# Minibinder variants against a pentapeptide repeat protein

The target is a pentapeptide repeat-containing protein from Alphaproteobacteria bacterium MarineAlpha9_Bin6.

Target sequence: MGCQLDGADFRNSNLSKANFSFASLRGSDLAFASMRQTNLGVANLRGANLYYADLRRANLHKANLSGANLYGANLSSANLKDATLEGALFCKAKMPWGEDHSDCAE

Starting binder sequence: MITIKAKLIEENGKDYAEPKSPYYKFIDEDGNTVVIFFRRKGGKLVPNFAQIKDKDTGSKDFYKIHKYRQLSDDEVELEITPYQ

This is the structural model for those sequences.
Amino acid sequence: MGCQLDGADFRNSNLSKANFSFASLRGSDLAFASMRQTNLGVANLRGANLYYADLRRANLHKANLSGANLYGANLSSANLKDATLEGALFCKAKMPWGEDHSDCAE
Amino acid sequence: MITIKAKLIEENGKDYAEPKSPYYKFIDEDGNTVVIFFRRKGGKLVPNFAQIKDKDTGSKDFYKIHKYRQLSDDEVELEITPYQ
């Protein structure tokens, strides 16, 4: 069960508690979205824009975040087990284990 | 505290443009994939955290890096503990 939402514009949307498990969200724009407790398990977020998204307590188990923009995103208490993060940008992000202090373009 | 040795197989990811967070991929002595993510501090790359994929199960877990030591041009030694 995976919705096809590639390139979708969810900027500033309230998606809290929504179920996007197995969804394809490649290249989608989720900047500033409220996504607290959103289920993104096994979702494909490759290249998605999550700039300052609120992902507190979101389920990202096995999610593909390759190349995603997580600048300023809040991932506190999120589940990142088995997620793919290569190429993502974590500058200013709040990771489940602590804030990333690095990798901003200077 | 876990100590591992790992051999470099990939730098900075192949298709990502700046300003992505830098990472390097390694294989440890058991065949597990070790991805080390870096951050910038004063213009220098310093280790940030690691993700290790178990060769047999495919499970990936995040690790805090306590010590990072370059053993050769392509080999590193890490002292790590799992997050959560």

All structures and binding outcomes described here come from computation rather than experiment.

## Variant 1: K64R, T81E

In the model, K64R with T81E appears to be neutral for binding. These binder positions, on strands 5 and 6, make no lasting contact with the target before or after mutation. The starting design is retained.

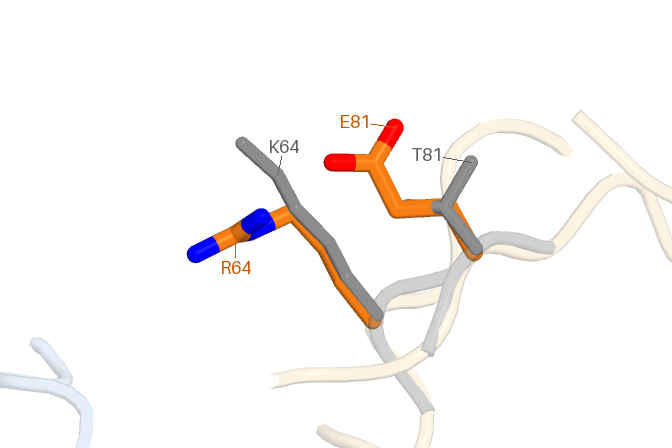
Binder mutations K64R and T81E, with old side chains gray and new ones orange; target residues, blue in close-ups, are too distant to appear. Here and below, any dashes link polar atoms that lie close in one sampled model; the text follows the consensus of the predictions, so the two can differ.

## Variant 2: K25E, F62L

The K25E, F62L variant is predicted to be less able to bind and is dropped. Binder K25 forms a salt bridge with target E86, which the like-charged glutamate cannot maintain. On strand 5, F62 rests against target L80, L85 and W97, whereas leucine reaches only L80 and P96. Either loss could contribute, and neighboring contacts also rearrange.

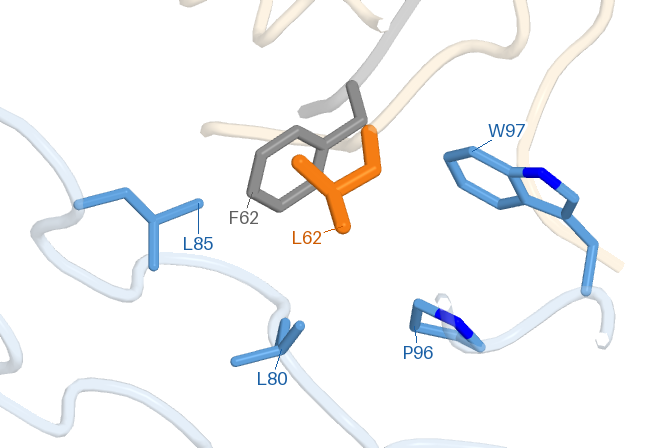
Binder F62L with target L80, L85, P96 and W97.

## Variant 3: D61S, F62D

For D61S with F62D, predicted affinity is sharply down, and no reliable complex emerges. Serine cannot reproduce the salt bridge from binder D61 to target K81, and aspartate would put a charge against the hydrophobic patch that F62 covers. Neither mutation is kept.

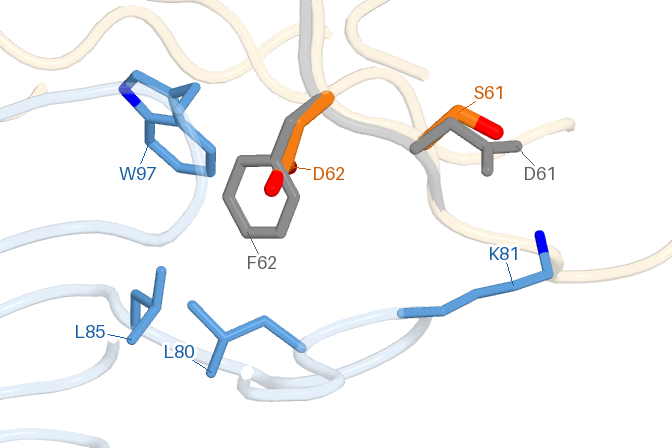
Binder F62D and D61S, overlaid on the earlier design's pose, with target L80, K81, L85 and W97.

## Variant 4: V35H, K60H

Introducing V35H and K60H gives a large decline in predicted binding, leaving the placement uncertain. In the starting design, which is retained, V35 on strand 3 lies against target E86, while K60 hydrogen-bonds to target D82, partly backbone to backbone, and to T84. Histidine rings may fit poorly in place of either the compact valine or the flexible lysine.

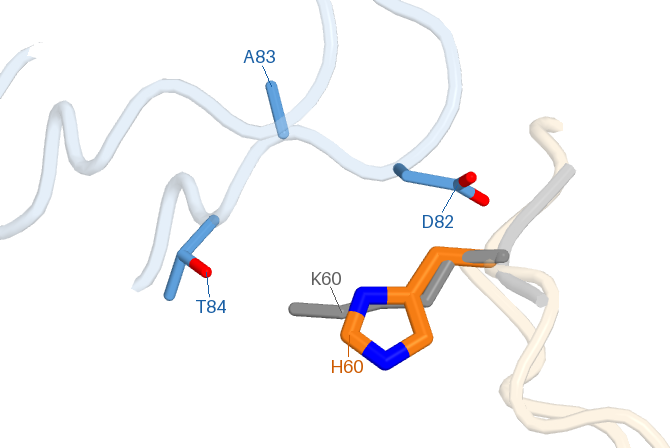
Binder K60H with target D82, A83 and T84.

## Variant 5: S21N, R40Y, Q51L

Together, S21N, R40Y and Q51L seem to diminish predicted affinity greatly, and the variant, which does not dock convincingly, is discarded. Binder loop residue S21 hydrogen-bonds to the target backbone at A88 and F90, and Q51 does so at A83. Asparagine may be too long for the first site, and leucine's side chain cannot hydrogen-bond at the second. R40 only grazes target D103 and E106.

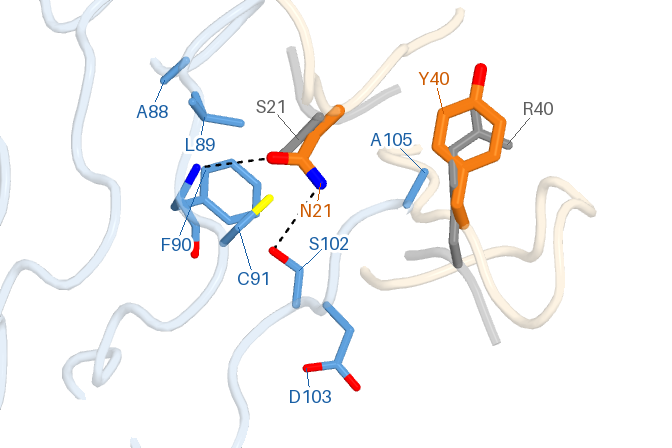
Binder S21N and R40Y with nearby target residues, including A88, F90 and D103.

## Variant 6: Y16W, Y23L

In the model, Y16W with Y23L appears to compromise binding severely, with no dependable pose, and is not kept. Binder Y16 is a loop residue without steady contacts, whereas Y23 on strand 2 lies over target E86 and G87. Losing that flat ring is a plausible cause, although the added tryptophan could also interfere.

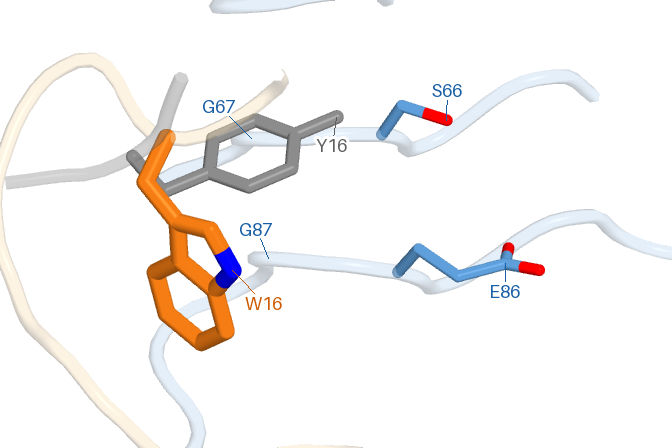
Binder Y16W with target S66, G67, E86 and G87.

## Variant 7: P19N, F49K

The P19N, F49K variant is predicted to be far less able to bind, and its position on the target is unresolved. Binder P19 touches target A105, and F49 on strand 4 sits against target F90 and W97. A charged lysine probably substitutes poorly in this aromatic cluster. The starting design stands.

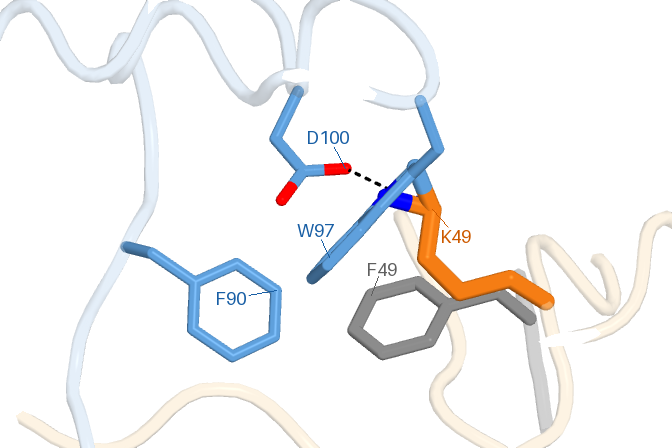
Binder F49K with target F90, W97 and D100.

## Variant 8: N12K, P19G

For N12K with P19G, predicted affinity is up, making this the best design so far. Binder loop position 12 has no persistent contact in either form. G19 gives up the proline's contact with target A105 and only brushes L89, while binder Y23 loses target G87. These changes do not explain the gain, though glycine may let the loop leading to S21 settle more favorably.

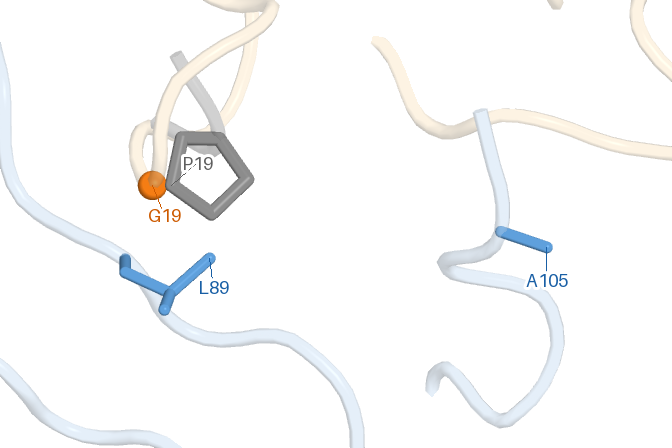
Binder P19G with target L89 and A105.

## Variant 9: S21P, F37H, R40K

Introducing S21P, F37H and R40K gives a large drop in predicted binding, and all are rejected. Proline, which has no backbone NH or hydroxyl, touches target A88 and L89 but loses the serine's hydrogen bonds to A88 and F90. On strand 3, H37 keeps target L85 and E86 but loses F90, and K40 trades contact with target E106 for a faint one with D103. The weakened hold around F90 is a likely cause.

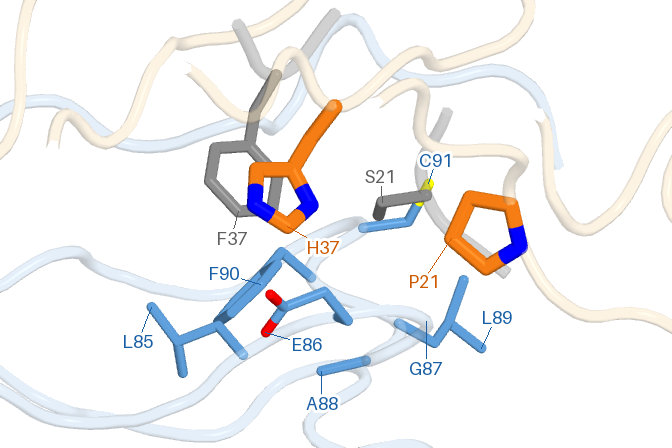
Binder S21P and F37H with target residues L85 through C91.

## Variant 10: Y23Q, Y83H

Y23Q with Y83H seems to reduce modelled affinity sharply, yields no credible complex and is set aside. Binder Y23 covers target E86, and Y83, in the C-terminal loop, contacts target W97. Both replacements offer less nonpolar surface, which may be the problem.

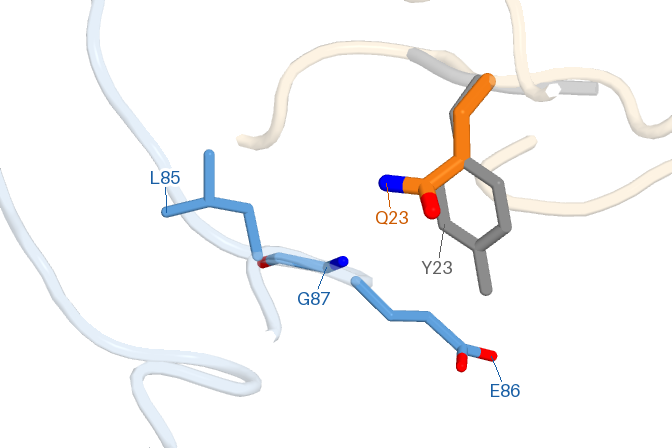
Binder Y23Q with target L85, E86 and G87.

## Variant 11: K60R, F62D

In the model, K60R with F62D appears to compromise binding heavily, and no pose is well supported. Arginine preserves the charge of binder K60, which bonds to target D82, A83 and T84. F62D is shared with variant 3, making a charge beside target L80, L85 and W97 the likelier cause. Variant 8 remains the best design so far.

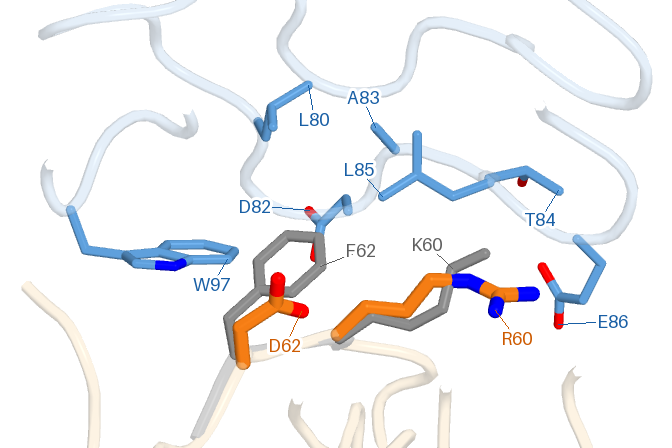
Binder K60R and F62D, overlaid on the earlier design's pose, with target residues including L80, D82, T84, L85 and W97.

## Variant 12: N48L, K60Y

The N48L, K60Y variant is expected to be less able to bind and is not adopted. Binder N48 hydrogen-bonds to target H101, whereas nonpolar leucine only skims H101 and F90. Y60 keeps the backbone bonds to target D82 but exchanges those to A83 and T84 for one to E86. The salt bridge from binder K25 to E86 also disappears. The new bond apparently does not compensate.

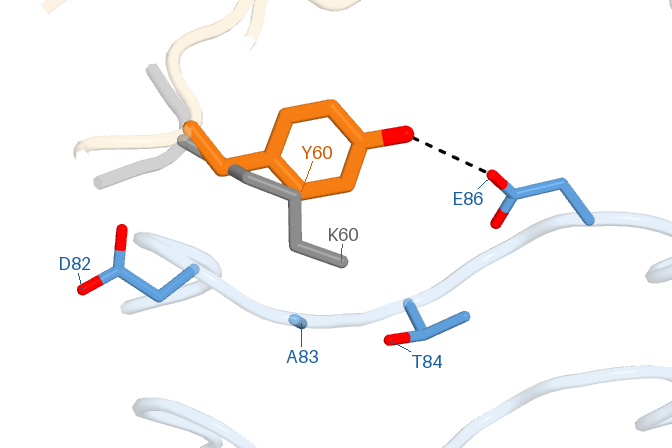
Binder K60Y with target D82, A83, T84 and E86.

## Variant 13: K20V, F49Y, F62V

For K20V, F49Y and F62V together, predicted affinity is far lower, so none is kept. Binder Y49 loses target L85 and F90, and the small V62 loses L80 and L85, leaving both with only W97. V20 loosens the lysine's contact with target G87, and binder S21 and F37 no longer press against F90. Although binder Q51 gains L85, the hydrophobic center appears much less well filled.

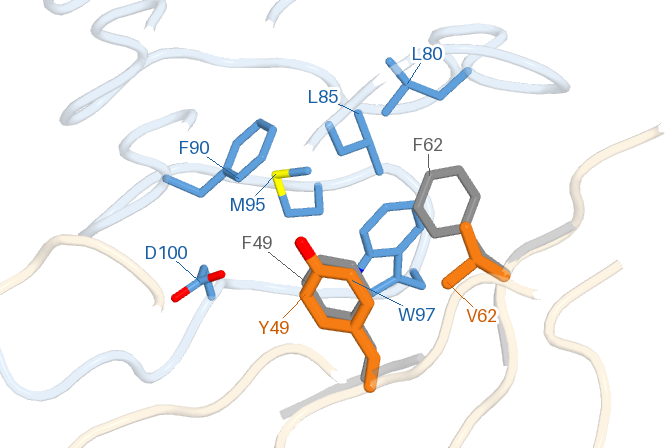
Binder F49Y and F62V with target residues including L80, L85, F90 and W97.

## Variant 14: E10P, K64R

Introducing E10P and K64R gives essentially no shift in predicted binding. Neither binder position engages the target steadily, before or after, and the loss of binder K20's contact with target G87 has no evident cost. Variant 8 is retained.

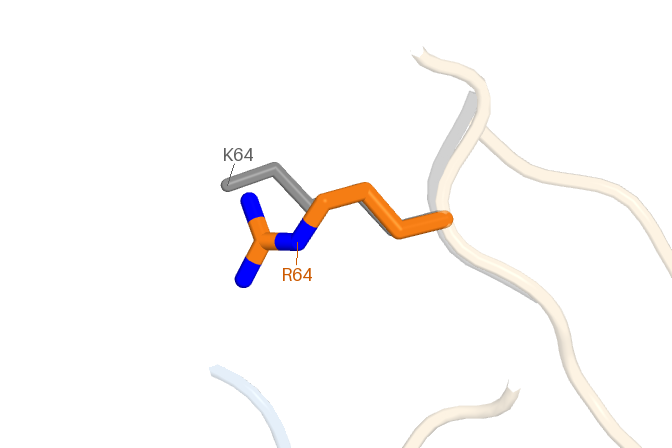
Binder K64R, with no target residue close enough to draw.

## Variant 15: D15S, Y16E, K64R

D15S, Y16E and K64R together seem to enhance predicted affinity, and this becomes the best design so far. None of these binder positions holds a stable contact in either form, so contacts offer no explanation. K64R appears in two neutral variants, which points tentatively to the loop mutations at 15 and 16.

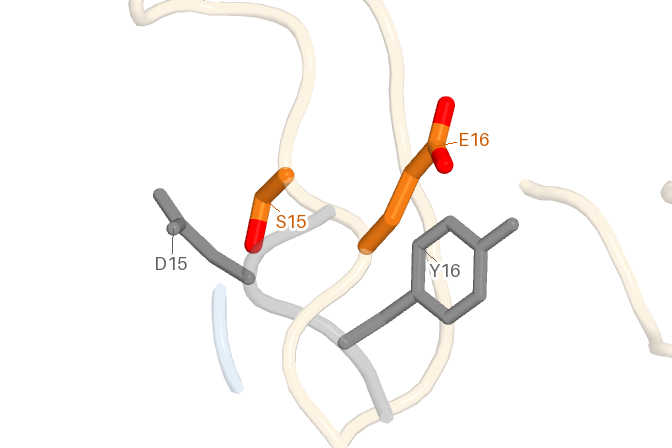
Binder Y16E and D15S, with no target residue close enough to draw.

## Variant 16: I2K, E10P

In the model, I2K with E10P appears to boost binding, and both are carried forward. Neither binder position 2, on strand 1, nor loop position 10 has a lasting target contact, so the effect is probably indirect. Binder S59 gains a hydrogen bond to target D82, while the salt bridge from binder K25 to target E86 is lost.

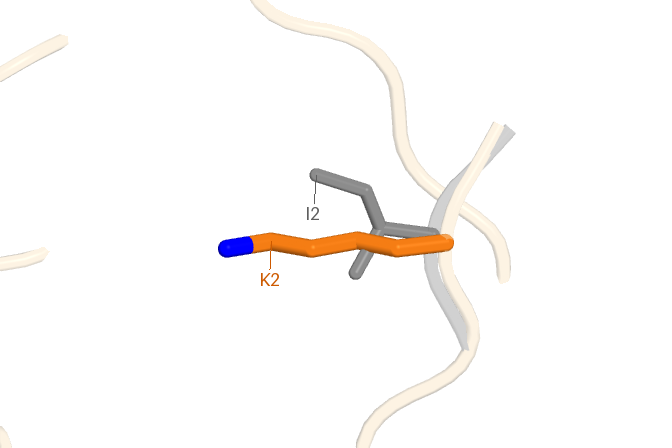
Binder I2K, with no target residue close enough to draw.

## Final design and target preferences

Variant 16 is the best overall, with a confidently modelled interface and far better predicted binding than the start. It carries I2K, E10P, N12K, D15S, Y16E, P19G and K64R.

Final binder sequence: MKTIKAKLIPEKGKSEAEGKSPYYKFIDEDGNTVVIFFRRKGGKLVPNFAQIKDKDTGSKDFYRIHKYRQLSDDEVELEITPYQ

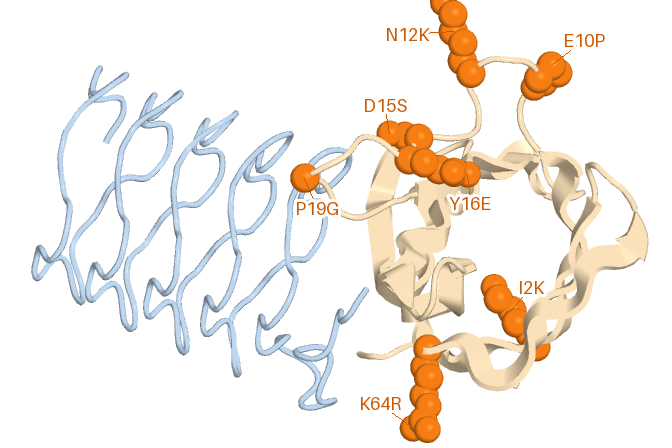
The final complex, with the target pale blue, the binder pale orange and side chains that differ from the start as orange spheres.

Because every variant combines mutations, individual preferences are inferred. The predictions favor large hydrophobic rings against the target's loop residues L80, L85, F90, M95 and W97. Binder F37, F49 and F62 supply these, with Y83 beside W97. Variants with smaller, more polar or charged residues at these positions all fare worse.

Around this center, the predictions favor retaining the polar contacts: a small S21 bonding to the backbone of target A88 and F90, N48 to H101, Q51 to A83, S59 to K81 and D82, K60 to D82 and T84, and an acidic D61 opposite K81. Aromatic Y23 and compact V35 cover target E86, while the K25 salt bridge appears dispensable.

The predicted gains come from mutations outside the central contacts, mostly in binder loops. The predictions favor exploring there while avoiding charge at binder positions 49 and 62, proline at 21 and the loss of interface aromatics.